# Side-chain replacements in a minibinder against carbon monoxide dehydrogenase

The target was carbon monoxide dehydrogenase from unclassified Chloroflexota.

Target sequence: MGRRRDSRSCRARGRRHRSDRGSPRQRRVQARDGRSVDRARAARGRVKLEHRVTVDAPRAKVWAVLMDLPVAARCVPGTHEVAADGGGVRGTLDVRVGPVKLALGGTVAIESRDEAAGTARLRADAEDRRIGGAVRALVDLSVTGDAPTELRIASDVAVLGRIGELGQALIARQADKVLAGFAECLRATVAAR

Starting binder sequence: PPPTPEELEERIREFRYHMGIFFDILREMLLNTPSHEERRRIFREMLDAAMTWDEELFFGENQ

Co-folded model of the target and the binder:
């Protein structure tokens, strides 16, 4: 294993970290010198996502569940130890980004909301101190329609630390899985109320 | 269906890239852990997670 690493000395040719990144895969980015690779590394852990969820329920019910952060947070697959925290929620999210499993402990708070417009912005901050990784996210929620209600979720996610070099594609794939589970749980939770 | 040779090559490149970052993280965790028993536990846990991803990458649901 260590001797195989001798060949990776070629890394001196300008930063070839493996990544599903915001720019194309590493092989597509390496048209530049080493400084170009360094900028690509810095951008890798940042991804913008949009998801749409249709819920066959009145807008008011969907909105009430979304704004009840402890309830909504429990719909995110992999969460545990969820508790209210000063108008927001605190908890742990178990998530995997590629070959690395994280236990992200942190908080989500409502940064702003507009009841009449059916919009809200959430701020999430979490970390896994064992790995030295952190996640920061801004999430814009918008509900439109009424039975069915359309929920738009626009996320700006930053993954900090070495784990962020795993890149945008892996982060996005994990987020898609999480949002699919959230949507299913949200529908069930709204229906039960 | 099985991957084409080109798809397999792409998966191998992805595997090598991400496992490199994985091992850098594992190295840091092990060096910063004072207990040999905890280092053994971390080693096992990290490798188990990576093996799950390897299975998904090469043989998973996209199958």
């Amino acid at each position: 294993m260590g001797r195989r690493r001798d060949s990776r000395s070629c890394r001196a040719r300008g930063r070839r970290h493996r990544s599903d990144r915001g720019s194309p895969r590493q092989r597509r980015v390496q048209a530049r010198d080493g400084r170009s690779v360094d900028r690509a590394r810095a951008a890798r852990g940042r991804v913008k996502l949009e998801h749409r969820v249709t819920v066959d329920a009145p807008r008011a019910k969907v909105w009430a569940v979304l704004m009840d952060l402890p309830v909504a947070a429990r719909c995110v697959p992999g969460t545990h130890e969820v508790a209210a925290d000063g108008g927001g929620v605190r908890g742990t999210l178990d998530v995997r980004v590629g070959p690395v499993k994280l236990a992200l402990g942190g908080t989500v708070a409502i940064e702003s909301r507009d009841e009449a417009a059916g919009t809200a912005r959430l701020r999430a901050d979490a970390e896994d101190r064992r790995i030295g990784g952190a996640v920061r996210a801004l999430v814009d929620l918008s509900v439109t329609g009424d039975a069915p209600t359309e929920l738009r979720i626009a996320s700006d996610v930053a993954v900090l630390g070495r784990i962020g070099e795993l890149g945008q594609a892996l982060i996005a794939r994990q987020a898609d899985k999480v949002l699919a589970g959230f949507a299913e749980c949200l529908r069930a939770t709204v229906a039960a109320r | 269906p099985p991957p084409t040779p080109e798809e397999l090559e792409e998966r191998i490149r992805e595997f090598r890239y991400h496992m490199g970052i994985f091992f850098d993280i594992l190295r840091e965790m092990l060096l910063n852990t004072p207990s040999h028993e905890e280092r053994r536990r971390i080693f096992r846990e990290m490798l188990d997670a990576a093996m799950t991803w390897d299975e998904e990458l090469f043989f998973g649901e996209n199958q």

Every structure and effect described here was computed, and none was confirmed by experiment.

## The two helices and the C-terminal loop

Grafting I21V onto the starting binder loosened its predicted grip on the target. Ile21, in the binder's first helix, had rested against Glu165 and Leu166 of a target helix, whereas the valine variant could not be placed reliably. Valine is one carbon smaller, and the starting interface may have had little packing to spare.

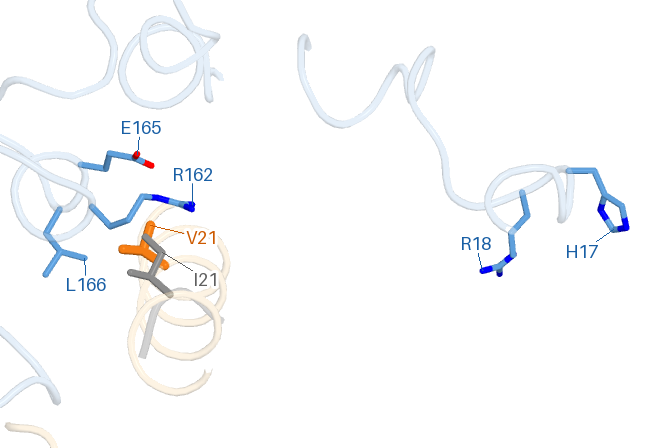
Replacement I21V near target Arg162, Glu165 and Leu166, with the old side chain in gray, the new one in orange and target residues in blue. The close-ups each come from a single predicted structure, whose polar contacts are dashed; the text goes by what most predictions agree on, which may be fewer bonds.

The predicted interface of I21V+L47I was likely worse than that of the parent sequence, meaning the best design so far, here still the starting binder. Leu47, in the binder's second helix, had made no lasting target contact. Again no dependable binding arrangement emerged, so the second replacement did not rescue the first.

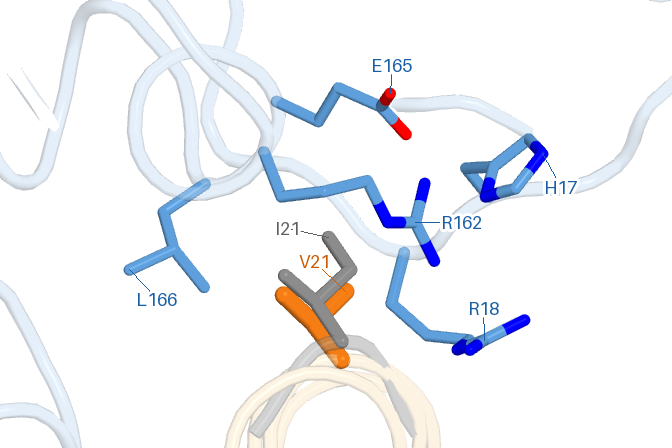
I21V from the double variant, laid onto the earlier design's pose beside target Arg162, Glu165 and Leu166.

In the prediction, the A50L variant seemed to bind less strongly than the parent sequence. Ala50 of the second helix had only grazed target Pro99, and with leucine the binder's position became uncertain. There may have been too little room beside this target loop for a larger side chain.

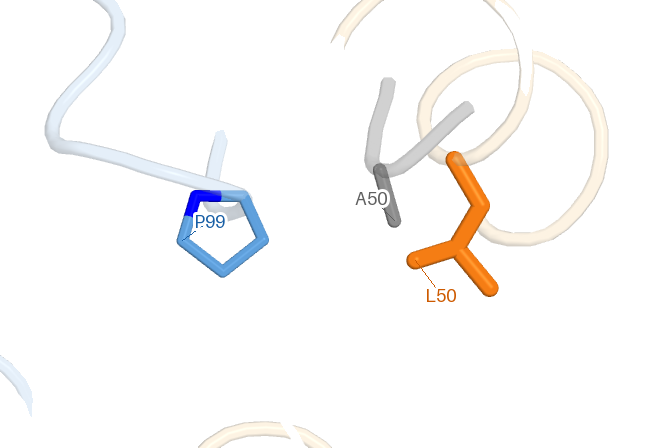
A50L laid onto the earlier design's pose, next to target Pro99.

Introducing Y17T left the predicted grip essentially unchanged. Tyr17 of the first helix had lain against target His17 and formed hydrogen bonds to target Arg44 and the Glu165 backbone. The shorter threonine kept no steady contact and the binder shifted, so those interactions appeared dispensable in this background. Tyrosine was retained.

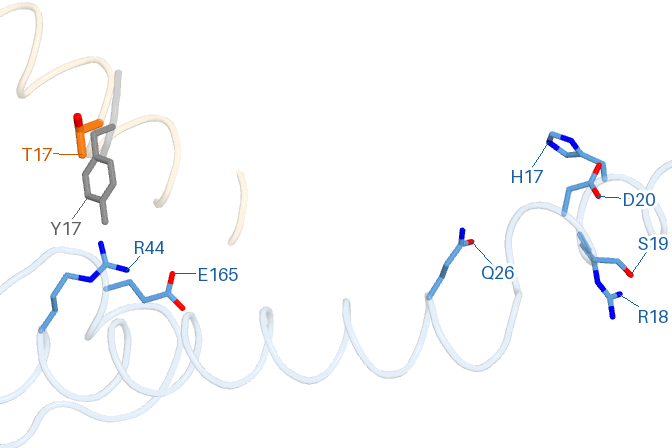
Y17T with target His17, Arg44 and Glu165.

For E61Y, the modelled interface was likely worse than that of the parent sequence. Glu61, in the binder's C-terminal loop, had formed a salt bridge with target Lys177, and the tyrosine variant had no well-defined placement. Loss of the charge pair was a plausible cause.

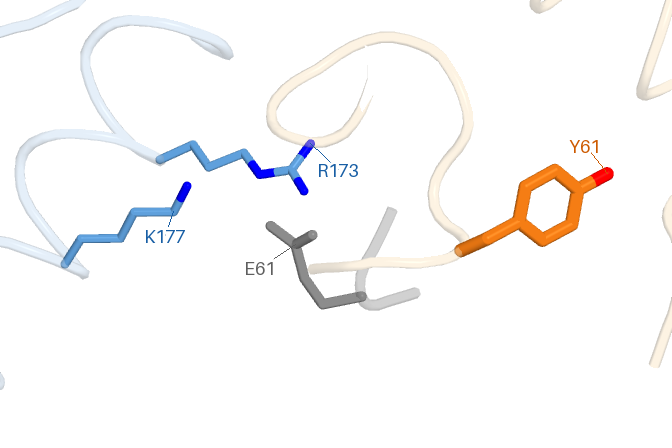
E61Y laid onto the earlier design's pose, near target Arg173 and Lys177.

## The surface around target Pro99, Lys101 and Leu166

The H18I variant was predicted to bind far more strongly than the parent sequence. His18 of the first helix had touched target Pro99, Leu166 and Leu170 and formed a hydrogen bond to the Leu166 backbone. Isoleucine kept only Pro99 and Leu170, but the binder settled differently. Its Thr52 and Ala49 backbone formed hydrogen bonds to target Arg96, its Trp53 reached target Leu170, and its Glu56 lost a salt bridge to Arg96. The rigid, polar histidine ring may have fitted this largely nonpolar patch poorly. H18I was carried forward.

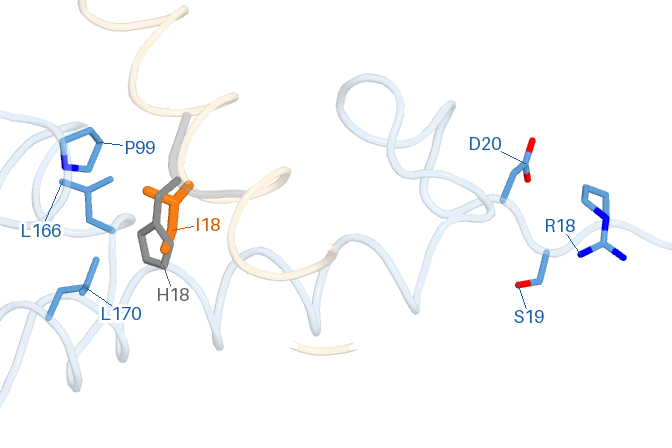
H18I among target Pro99, Leu166 and Leu170.

Grafting I21V onto this new parent sequence left its predicted grip about the same. Valine met target Arg162, Glu165 and Leu166, as isoleucine had. The binder shifted, gaining packing on target Val100 and Leu166 while giving up contacts with target Ile163, Arg130 and Arg96. The interface containing Ile18 apparently tolerated a shortening that the starting one had not, although Ile21 stayed.

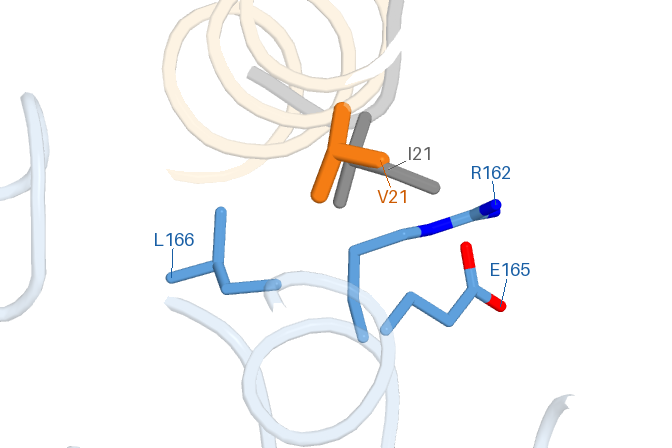
I21V against target Arg162, Glu165 and Leu166.

The computed interface of M46Q was likely better than that of the parent sequence. Met46 of the second helix had scarcely reached target Pro99, whereas glutamine lay against Lys101 in a target strand and formed a hydrogen bond to its backbone. As the binder moved, its Ile18 gained target Leu166 and its Phe22 and Ile25 gained target Val100, while the hydrogen bonds from its Ala49 and Thr52 to Arg96 disappeared. An amide can pair with exposed strand backbone far better than methionine, which probably contributed. M46Q was kept.

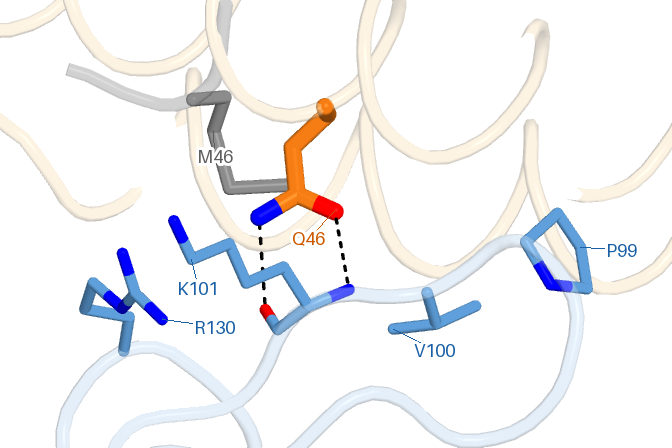
M46Q beside target Pro99, Val100 and Lys101.

## The periphery and the first helix

In the model, the D54A+N62S variant seemed to bind more strongly than the parent sequence. Binder position 54, in the second helix, had no steady target contact before or after, and Ser62 in the terminal loop merely brushed target Arg173, where asparagine had had no steady partner. Binder Tyr17 lost its hydrogen bond to the target Glu165 backbone, and binder Ile21 lost target Arg162. These contacts did not explain the gain, nor could either replacement be credited alone. Both were carried forward.

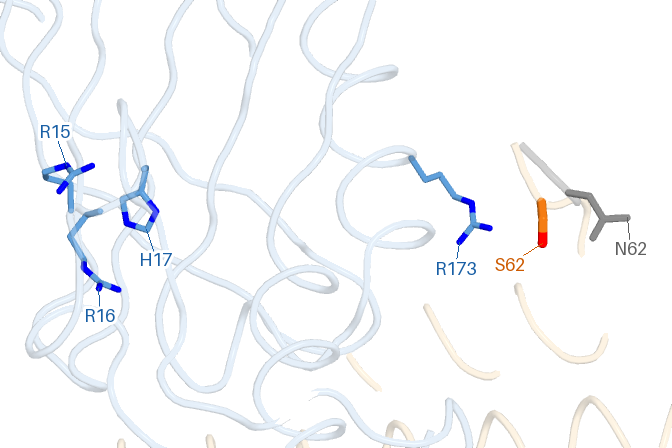
N62S with target Arg15, Arg16, His17 and Arg173.

Adding I21V+E28D to the parent sequence made little difference to its predicted grip. Valine preserved the packing on target Glu165 and Leu166. Farther along the first helix, Glu28 had leaned on target Ile131, whereas Asp28 formed a salt bridge with target Arg162. That gain may have been offset, since binder Asp24 approached the like-charged Glu165, and binder Met19 and Phe22 lost target Pro99 and Val100, respectively. Neither replacement was adopted.

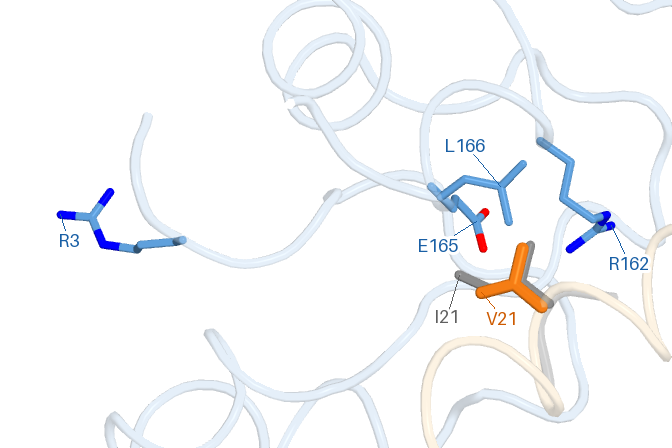
I21V from the I21V+E28D variant, near target Arg162, Glu165 and Leu166.

The predicted interface of Y17I was likely far worse than that of the parent sequence. The tyrosine's hydrogen bond to target Arg44 gave way to isoleucine packing on target Leu166, and the binder shifted. Its Glu14 gained a salt bridge to target Arg173, but its Ile18, Met19 and Phe22 lost target Leu166, Pro99 and Val100, respectively. Because threonine had been tolerated here in the starting binder, the disturbed packing was a likelier cause than the missing hydrogen bond alone.

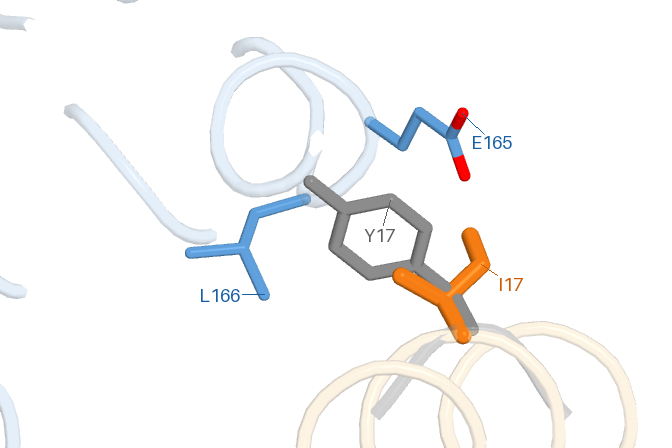
Y17I near target Glu165 and Leu166, with the old binder laid onto the new pose.

## The target loop at Arg130 and Ile131

The M29D+Q46V variant was expected to bind far less strongly than the parent sequence. Binder Met29 had covered target Arg130 and Ile131, and binder Gln46 had held the backbone of target Lys101. With both replaced, no reliable complex was obtained. Aspartate is a poor partner for a nonpolar side chain such as Ile131, and the valine side chain cannot form hydrogen bonds, so either or both could have been responsible.

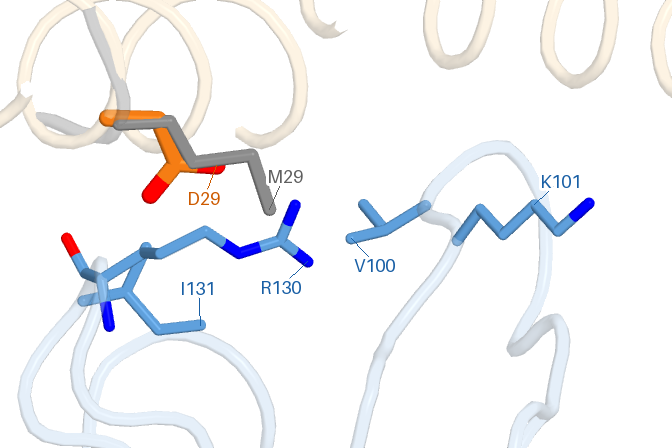
M29D laid onto the earlier design's pose, facing target Arg130 and Ile131.

Grafting E28F+M29L onto the parent sequence loosened its modelled grip. Phe28 touched target Arg130 as well as Ile131, which glutamate had already reached, and Leu29 retained both of methionine's partners. However, binder Asn32 lost its hydrogen bond to the Arg130 backbone, and binder Met19 lost target Pro99. The ring or the branched side chain may have seated the helix less well, but their effects could not be separated.

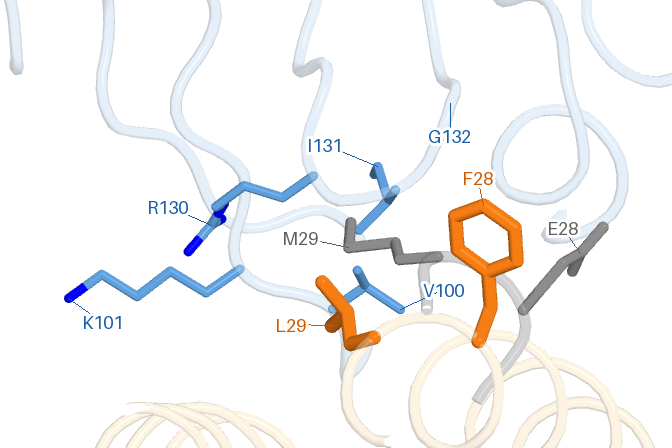
E28F+M29L beside target Arg130, Ile131 and Gly132.

## The target strands at Arg96 and Lys101

For T52D, the computed interface was likely equal to that of the parent sequence. Both threonine and aspartate at this second-helix position made only glancing contact with target Arg96, although the binder shifted. The added negative charge formed no salt bridge, which may be why it brought no benefit, and Thr52 remained.

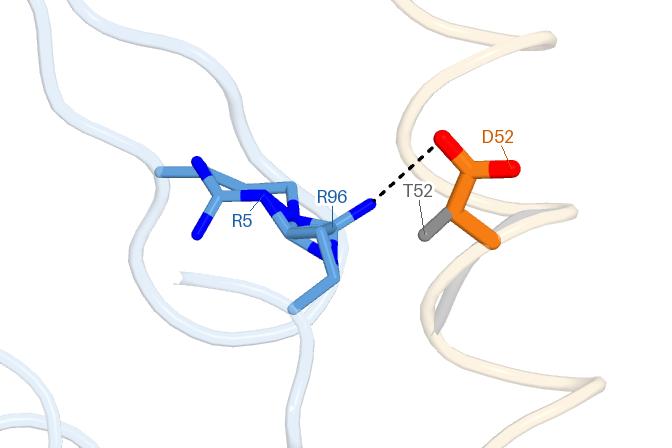
T52D near target Arg5 and Arg96, with the old binder laid onto the new pose.

The E45S variant seemed, by prediction, to bind about as strongly as the parent sequence. Glu45 of the second helix had lain along target Lys101 and formed a salt bridge with it, while serine made a hydrogen bond to the same residue. One polar interaction apparently stood in for the other, and glutamate was kept.

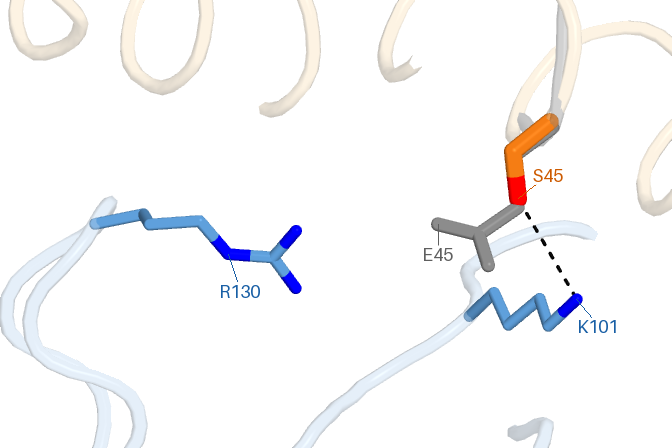
E45S with target Lys101 and Arg130.

## The patch between target Pro99 and Leu170

Introducing I18R left the predicted grip about the same. Arginine kept isoleucine's contacts with target Leu166 and Leu170, gave up target Pro99 and formed a hydrogen bond to the Leu166 backbone. Binder Tyr17 and Glu28 gained hydrogen bonds to the backbones of target Glu165 and Gly132, while binder Met19 lost Pro99. Arginine's flexible hydrocarbon stem may have fitted where the histidine ring had not. Ile18 was retained.

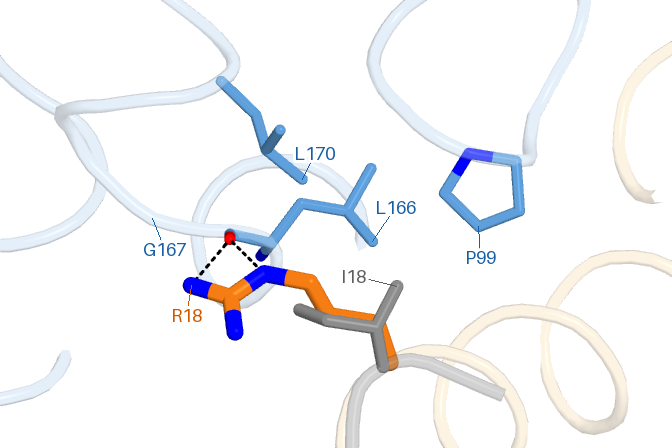
I18R among target Pro99, Leu166, Gly167 and Leu170.

The modelled interface of E7Q+I18P was likely on a par with that of the parent sequence. Binder position 7, early in the first helix, made no steady target contact with either side chain. Pro18 touched target Pro99 and Leu170 but not Leu166, while binder Tyr17 and Ile21 regained the target's Glu165 backbone and Arg162, respectively. Proline usually strains a helix, yet its compact nonpolar ring appeared acceptable here. The pair was not adopted.

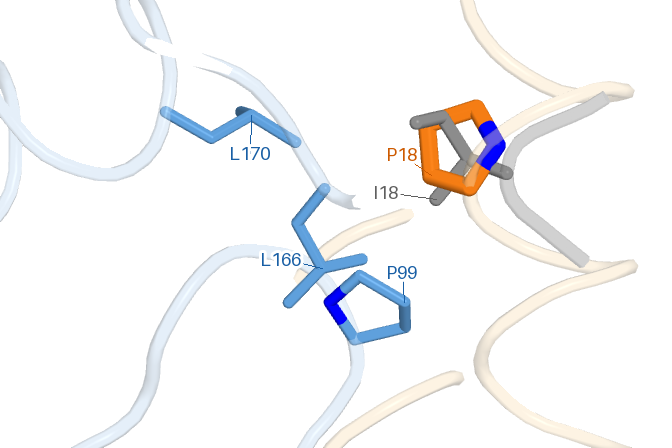
I18P with target Pro99, Leu166 and Leu170.

## The whole interface

The best design overall was H18I+M46Q+D54A+N62S, which had a confidently modelled interface and was predicted to bind far better than the starting binder.

Final binder sequence: PPPTPEELEERIREFRYIMGIFFDILREMLLNTPSHEERRRIFREQLDAAMTWAEELFFGESQ

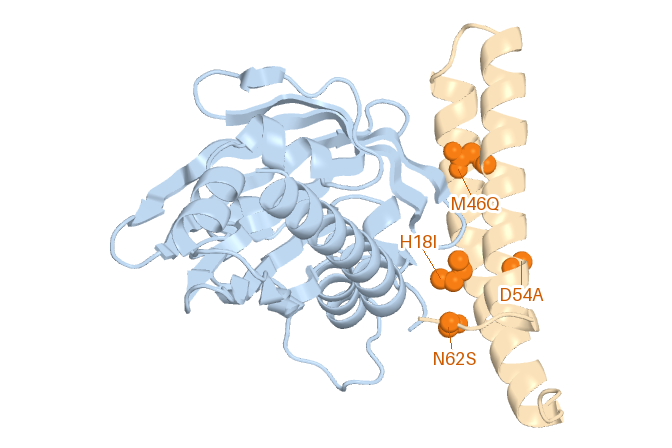
The final complex, with the target in pale blue, the binder in pale orange and side chains that differ from the start as orange spheres.

The predictions favored a largely nonpolar face on the binder's first helix, where Ile18, Ile21, Phe22, Ile25 and Met29 covered target Pro99, Val100, Ile131, Ile163, Leu166 and Leu170. The largest gain came from replacing histidine with isoleucine at position 18, although arginine, and proline alongside E7Q, served about as well. Isoleucine was the safer choice at position 21, since valine was tolerated only in designs that already carried Ile18.

On the second helix, the predictions favored glutamine at position 46, bonded to the backbone of target Lys101, and a small residue at position 50 against target Pro99, which binder Trp53 also covered. Binder Asp24, Glu45 and Glu56 paired with target Arg162, Lys101 and Arg96, respectively, though serine sufficed at position 45 and an extra acid at position 52 added nothing. Binder Ala54 and Ser62 were favored as a pair, for reasons the contacts did not reveal.

In the binder, the predictions argued against histidine at position 18, isoleucine at 17, leucine at 50 and tyrosine at 61, and against the combinations M29D+Q46V and E28F+M29L. On the whole, they favored side chains that preserved close packing around target Pro99 and Val100 and offered polar partners to the surrounding backbone and basic residues.